# Mutations in a nanobody against a RidA family protein

The target is a RidA family protein. The site addressed by the nanobody consists mostly of loops, bordered by a few helix and strand residues.

Target sequence: MSIQKVYTGSAWEQSVGYCRALRIGNRIEVAGTTAMQGGEVIGEGDPYEQTKYILQIIEQALKQLDAGMHQVVRTRMYVTDISRWEEIGRAHGEFFQEVQPVATMVEVQALIDPRLLVEIEVEAYVE

Starting nanobody: QWQLVESGGGLVQAGGSLRLSCTASGFNFRILNMGWYRQTAGNEREWVALIYPDGGTIYADSVKGRFTISRDNAKNTVYLQMNSLKPEDTAVYYCTAYEPVGTLFTAREYWGQGTPVTVSS

Modelled complex:
């Protein structure tokens, strides 16, 4: 049984020892993803924009595994300010209104960079 | 029990320089993201700079080119070199640490007591 893996070239992937996403048969797992590109935070101060960018990164990772957002079955969102859940939920809904995965959003004290407001992991399943 | 202890604050004339230090104890310093915030009177705390374990640095736009963050892992210490200081840099400066927990990118955030900096015109 082969395992397909996706890497984005992030220094964290190599130094910590993880991949962006992997596929084992019909199951796909996408690692916790933040709105970071090359040391810059996309959508600083704006959890809607961060969520949107994160989901775009996740979509690209799924595409490399011959899958798409329509096959996402679960999202988990780790946020620094749960009072802004409507902004985050709006971005999530723009991607998943038709798909409707099960979802969890929880507040965490911080992310490793104070400019980051949102981290998202997903699970997908391909029939 | 952990500590973050800032030092080096004080009064300086505009155009001058100060170097802040923050010594961390009770941590595995080598895995921490270390940073600085500041708070001016009557305002929310403002992020200033962050340094990663490998030495990579990020700065707020308001301080780029004037401030330099650095770290000495042997001394468990982070520094903020502040050059070309302006009256608007007057604030209480807080050392911060981000300890990874839970997921890859979630962290526990720690704050020092703060060191006041006053920049006179």
């Amino acid at each position: 049984m082969s395992i397909q893996k996706v890497y984005t070239g992030s220094a964290w992937e190599q130094s910590v020892g993880y991949c962006r996403a992997l596929r084992i048969g019909n199951r796909i797992e996408v690692a916790g993803t933040t709105a970071m590109q090359g040391g810059e935070v996309i959508g600083e101060g704006d959890p809607y924009e961060q969520t949107k960018y994160i989901l775009q990164i996740i979509e690209q990772a799924l595409k490399q595994l011959d899958a798409g957002m329509h096959q996402v079955v679960r999202t988990r969102m780790y946020v620094t300010d749960i009072s802004r859940w409507e902004e985050i939920g709006r971005a999530h809904g723009e991607f998943f209104q038709e798909v409707q995965p099960v979802a969890t959003m929880v507040e965490v004290q911080a992310l490793i960079d104070p400019r980051l407001l949102v981290e998202i992991e997903v699970e997908a399943y391909v029939e | 029990q952990w500590q973050l202890v800032e030092s080096g604050g004080g009064l300086v004339q505009a155009g001058g320089s100060l170097r802040l230090s923050c010594t961390a104890s009770g941590f595995n310093f080598r895995i921490l993201n270390m940073g600085w915030y500041r708070q001016t009177a009557g305002n929310e705390r403002e992020w200033v700079a962050l340094i990663y374990p490998d030495g990579g640095t990020i700065y707020a736009d308001s301080v780029k080119g004037r401030f330099t963050i650095s770290r000495d892992n042997a001394k468990n210490t982070v520094y903020l070199q502040m050059n070309s200081l302006k009256p608007e840099d007057t604030a209480v400066y807080y050392c911060t640490a981000y300890e990874p927990v839970g997921t890859l990118f979630t962290a526990r955030e720690y704050w020092g007591q703060g060191t006041p900096v006053t920049v006179s015109s």

Every structure and outcome here is computed, and none has been confirmed by experiment. Numbering is sequential along each chain and follows no antibody scheme.

In the starting complex, the binder's CDR3 loop forms backbone hydrogen bonds with target A110 and I112, while CDR2 and framework residues cover target D113, P114 and R115. Each variant is made from, and compared with, the best design so far, called the incumbent.

## T106->F

Binder T106, in CDR3, rests against target Y78, V108 and L111. For T106->F, the prediction is a regression from the incumbent. The variant has no reliable pose, and the phenyl ring may be too bulky for this space.

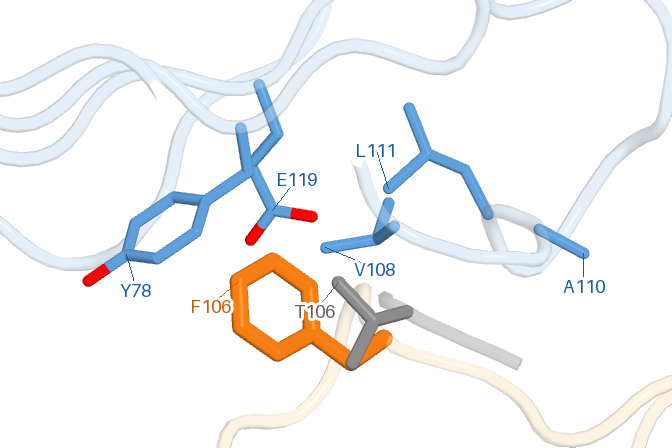
T106->F near target Y78, V108 and L111, with the old side chain gray, the new one orange and target residues blue. These views use one predicted model apiece and draw its polar contacts as dashes; the text counts only contacts that most of the models share.

## I58->V

Binder I58, in CDR2, lies against target R115. There is reason to expect that I58->V makes binding stronger, and this variant becomes the incumbent. Valine keeps the R115 contact with one carbon fewer, so a smaller side chain may fit more easily beside the arginine.

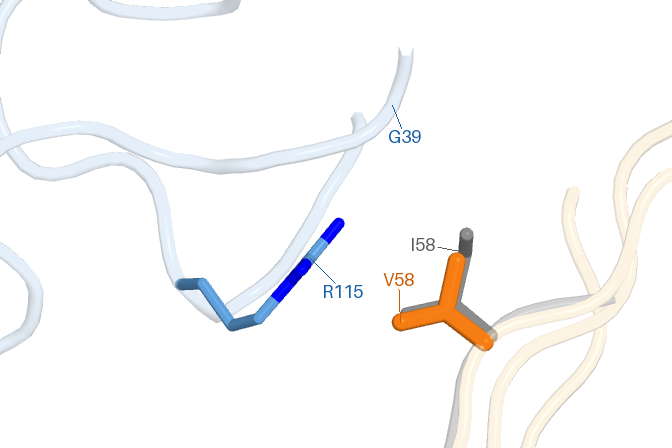
I58->V with target G39 and R115.

## L104->F

Binder L104, in CDR3, contacts target Y18. With L104->F in place, the binder is predicted to underperform the incumbent. Phenylalanine meets target V16, in a helix, and no longer Y18, which suggests that the rigid ring cannot settle where leucine does.

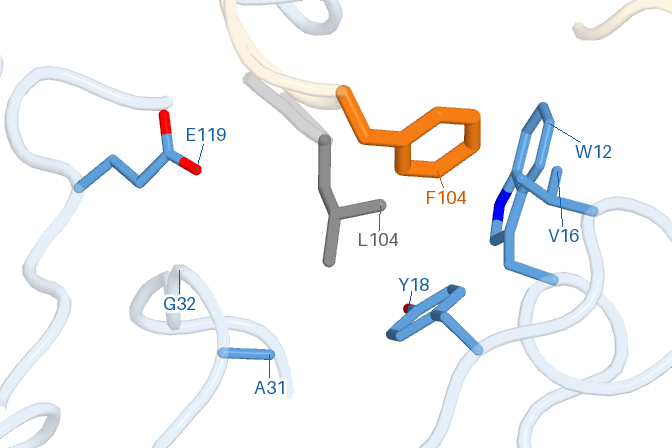
L104->F among target W12, V16 and Y18.

## R108->G

Binder R108, in CDR3, only grazes target Q109. R108->G is predicted to render the binder far less potent at binding than the incumbent. No dependable pose emerges, and the slight original contact does not explain so large a loss. Glycine's flexibility may unsettle the neighbouring backbone that pairs with the target.

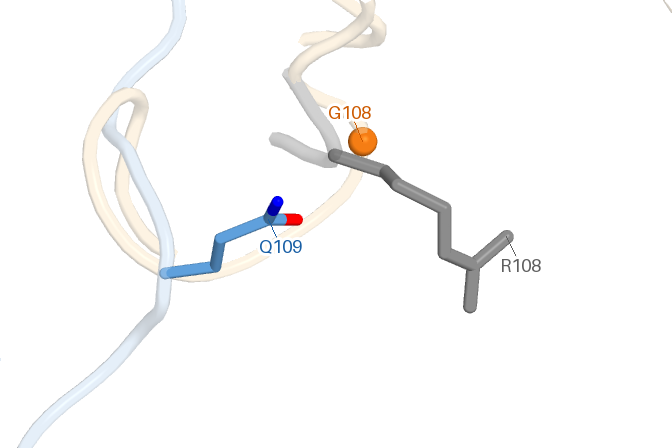
R108->G laid onto the earlier design's pose, beside target Q109.

## Y98->F

Binder Y98, in CDR3, sits against target A110, I112 and P114. Under Y98->F, predicted affinity goes down. Phenylalanine touches the same residues, so the contacts do not account for the result, although it suggests some role for the missing hydroxyl.

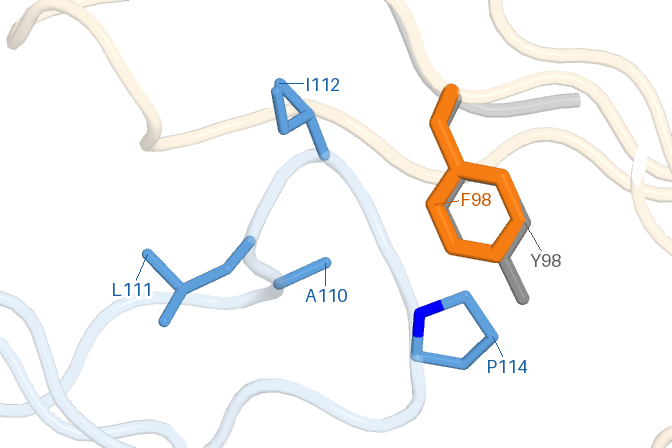
Y98->F with target A110, I112 and P114.

## T103->E

Binder T103, in CDR3, touches target Y78 and hydrogen-bonds to target E119, both on strands. Modelled binding under T103->E is severely impaired. The variant cannot be placed with confidence. A likely cause is that a hydroxyl able to donate a hydrogen bond to E119 gives way to a carboxylate that repels it.

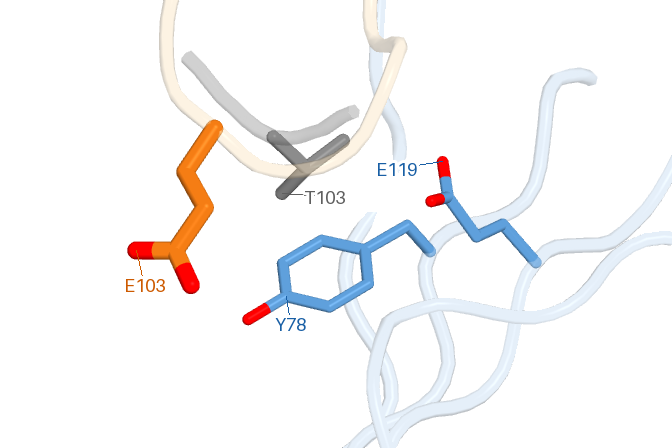
T103->E with target Y78 and E119.

## N33->F and F105->V

Binder N33, in CDR1, hydrogen-bonds to the backbone of target I112. Binder F105, in CDR3, contacts target G32, T34, I112 and E119, and pairs its backbone with that of I112. For N33->F with F105->V, the prediction is a large regression from the incumbent. The resulting pose is uncertain. Crowding at position 33 and lost packing at 105 are both plausible, but their effects cannot be separated.

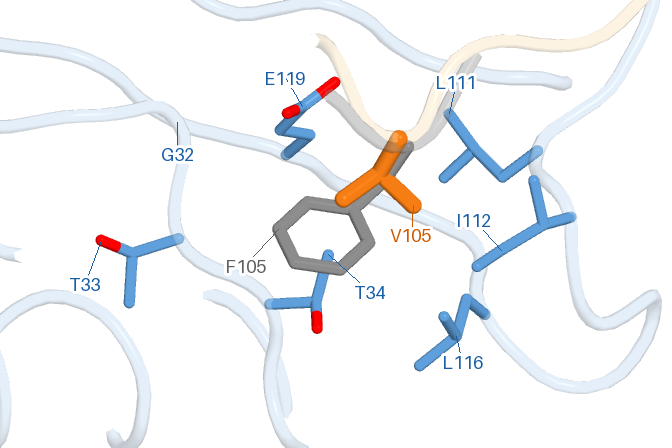
F105->V among target G32, T34, I112 and E119.

## T106->L

In the incumbent, binder T106 touches target V108 and L111. There is reason to expect that T106->L makes binding weaker. Leucine keeps V108 and exchanges L111 for target Y78, while binder T103 loses its own contact with Y78. The longer side chain may displace T103.

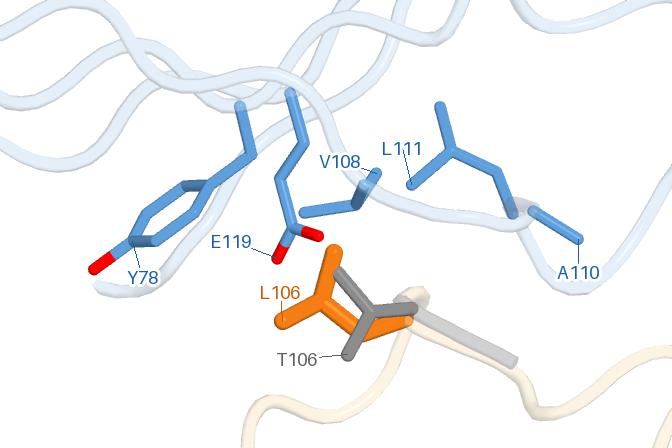
T106->L with target Y78, V108 and L111.

## F105->T

The ring of binder F105 lies among target G32, T34, I112 and E119. With F105->T in place, the binder is expected to underperform the incumbent. Threonine retains T34, I112 and the backbone pairing and hydrogen-bonds to E119, while binder L104 gains contact with target V16. G32 is no longer reached, however, and the new bond apparently does not make up for the missing ring.

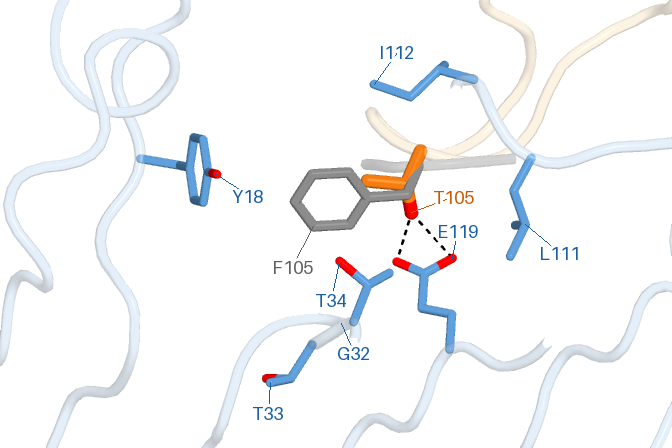
F105->T with target G32, T34, I112 and E119.

## Y98->V and A107->W

Binder Y98 covers target A110, I112 and P114. Binder A107, also in CDR3, pairs its backbone with target A110 and nestles against A110, L111 and I112. Together, Y98->V and A107->W are predicted to render the binder far less potent at binding. No trustworthy pose results. Tryptophan may force the paired backbones apart and valine may leave a gap, but neither mutation is tested alone.

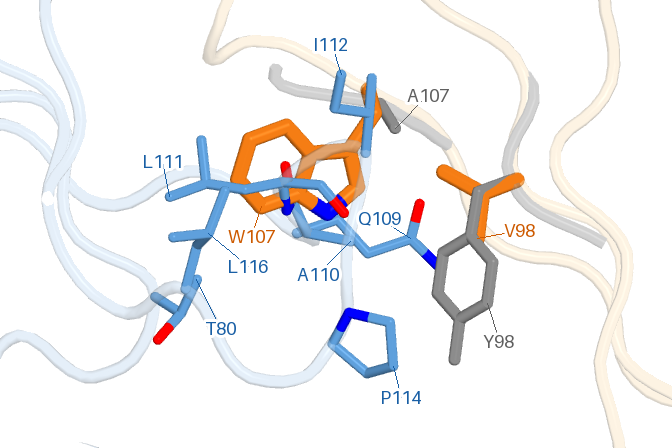
Y98->V and A107->W laid onto the earlier design's pose, near target A110, L111, I112 and P114.

## V58->L

Binder V58 contacts target R115. Under V58->L, computed affinity falls sharply. The complex is too uncertain for contacts to be assigned. Leucine is larger and branches farther from the backbone, so it may crowd R115, in keeping with the advantage of valine over isoleucine.

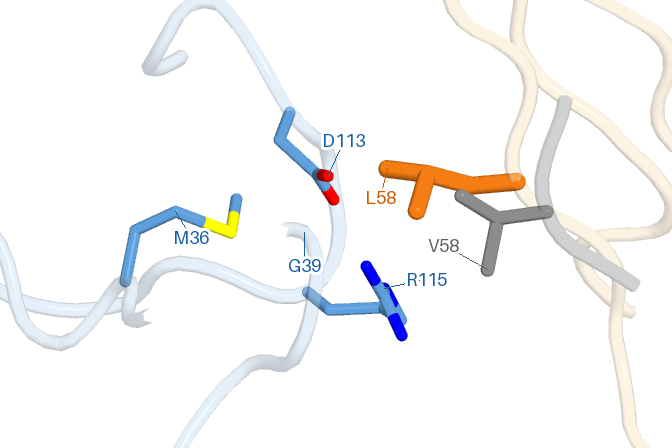
V58->L with target M36, G39, D113 and R115.

## T106->H

Binder T106 lies beside the nonpolar target residues V108 and L111. Predicted binding under T106->H is impaired. Histidine touches target Y78 and V108 and hydrogen-bonds to E119, but binder T103 again loses Y78. As with phenylalanine and leucine, bulk seems to be the cost, even when it brings a hydrogen bond.

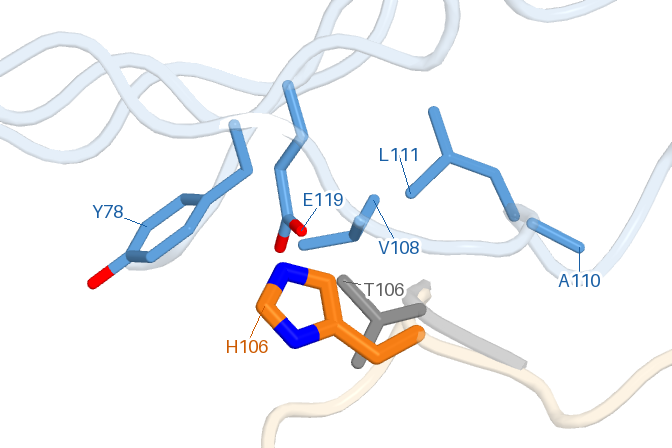
T106->H with target Y78, V108, L111 and E119.

## F105->H

Binder F105 meets both the nonpolar target I112 and the more polar surroundings of G32, T34 and E119. For F105->H, the prediction is essentially no change, and the incumbent stays. Histidine keeps the backbone pairing and the T34, I112 and E119 contacts, and adds hydrogen bonds to E119 and the G32 backbone. Binder A107 stops packing against target A110. A flat ring seems to suit this position, with the new bonds perhaps offset by the cost of burying polar atoms.

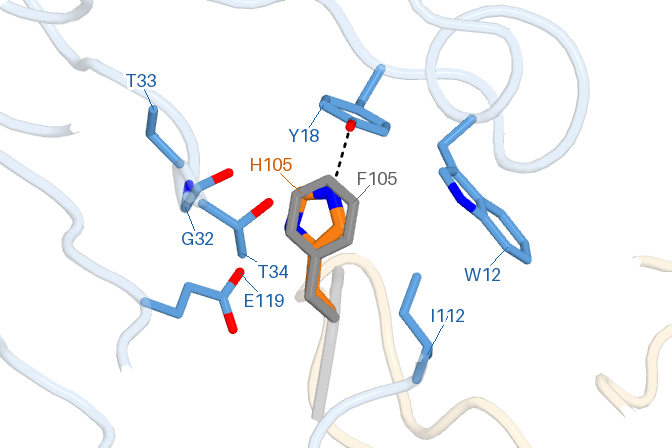
F105->H among target G32, T34, I112 and E119.

## N33->A and T106->A

Binder N33 hydrogen-bonds to the backbone of target I112, and binder T106 touches target V108 and L111. There is reason to expect that N33->A with T106->A makes binding stronger, and both mutations are carried forward.

A33 now rests on I112, and A106 on V108. Binder Y52 gains packing against target D113, and the F105 backbone gains a hydrogen bond to target E119. In exchange, F105 loses its packing against I112, and binder A107 against A110 and I112. The smaller side chains may let the loops settle differently, though neither mutation can be credited alone.

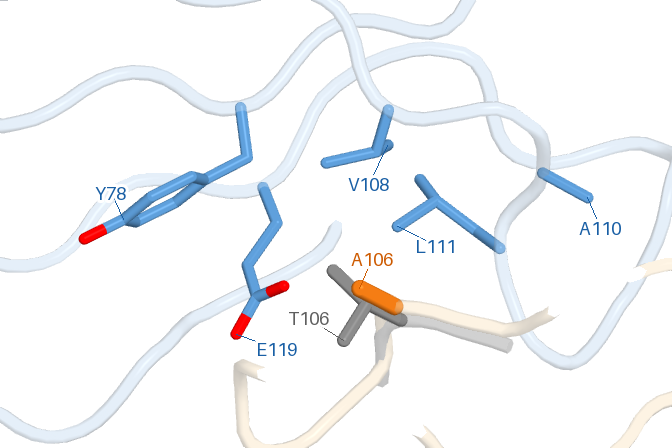
T106->A with target Y78, V108, L111 and E119.

## V58->A

In the new incumbent, binder V58 still leans on target R115. With V58->A in place, the binder is predicted to outperform the incumbent, and it takes over that role. Alanine scarcely reaches R115, so leaving room for the arginine appears to matter more than contacting it from this position.

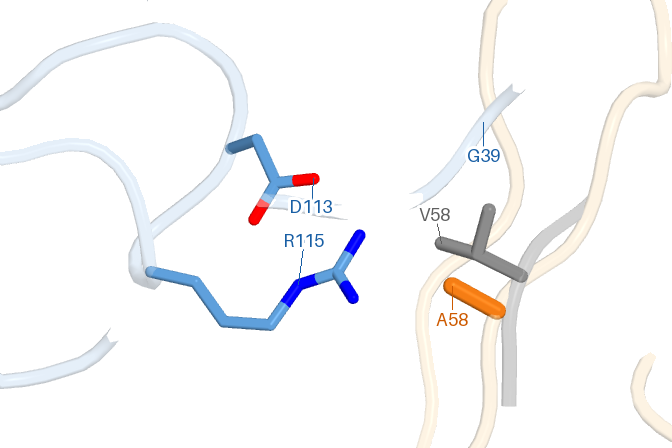
V58->A with target G39, D113 and R115.

## Y98->V and R108->H

Binder Y98 now contacts target I112 and P114, while binder R108 just brushes target Q109. Y98->V with R108->H is expected to render the binder far less potent at binding than the incumbent. H108 stays at the margin of Q109. V98 keeps I112 but loses P114, and the binder's framework residue Y37 loses P114 too. Uncovering the proline may contribute, but so may removing the arginine, given the R108->G result.

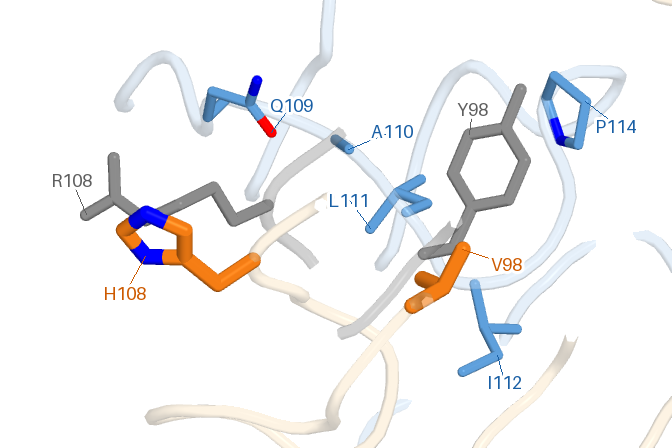
Y98->V and R108->H with target Q109, I112 and P114.

## The design with N33->A, I58->A and T106->A

The best design overall carries these three mutations, with position 58 reaching alanine by way of valine. It ranks far above the start in predicted binding, and its modelled interface is moderately confident.

Final nanobody: QWQLVESGGGLVQAGGSLRLSCTASGFNFRILAMGWYRQTAGNEREWVALIYPDGGTAYADSVKGRFTISRDNAKNTVYLQMNSLKPEDTAVYYCTAYEPVGTLFAAREYWGQGTPVTVSS

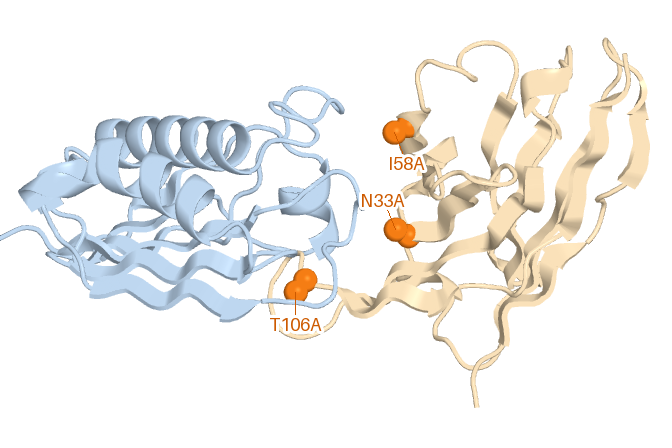
The whole final complex, with the target pale blue, the binder pale orange and side chains that differ from the start as orange spheres.

The predictions favor a binder whose CDR3 backbone pairs with target I112 and A110 through positions 105 and 107, while Y37, W47, L50, Y52 and Y98 cover the target loop from I112 to R115. They favor threonine at 103, where a hydroxyl meets target E119, and leucine over phenylalanine at 104, against target Y18. Position 105 does best with a flat ring, either phenylalanine or histidine. Tyrosine is preferred at 98 and arginine at 108, for reasons the contacts do not fully explain.

Small side chains are favored at binder position 58, beside target R115, and jointly at 33 and 106. The predictions disfavor bulk at 58 or 106, a negative charge at 103, a short side chain at 105 and glycine at 108. Large aromatics at 33 and 107 are also suspect, although they appear only alongside other mutations. Against this target, a close but uncrowded fit appears to count for more than additional hydrogen bonds.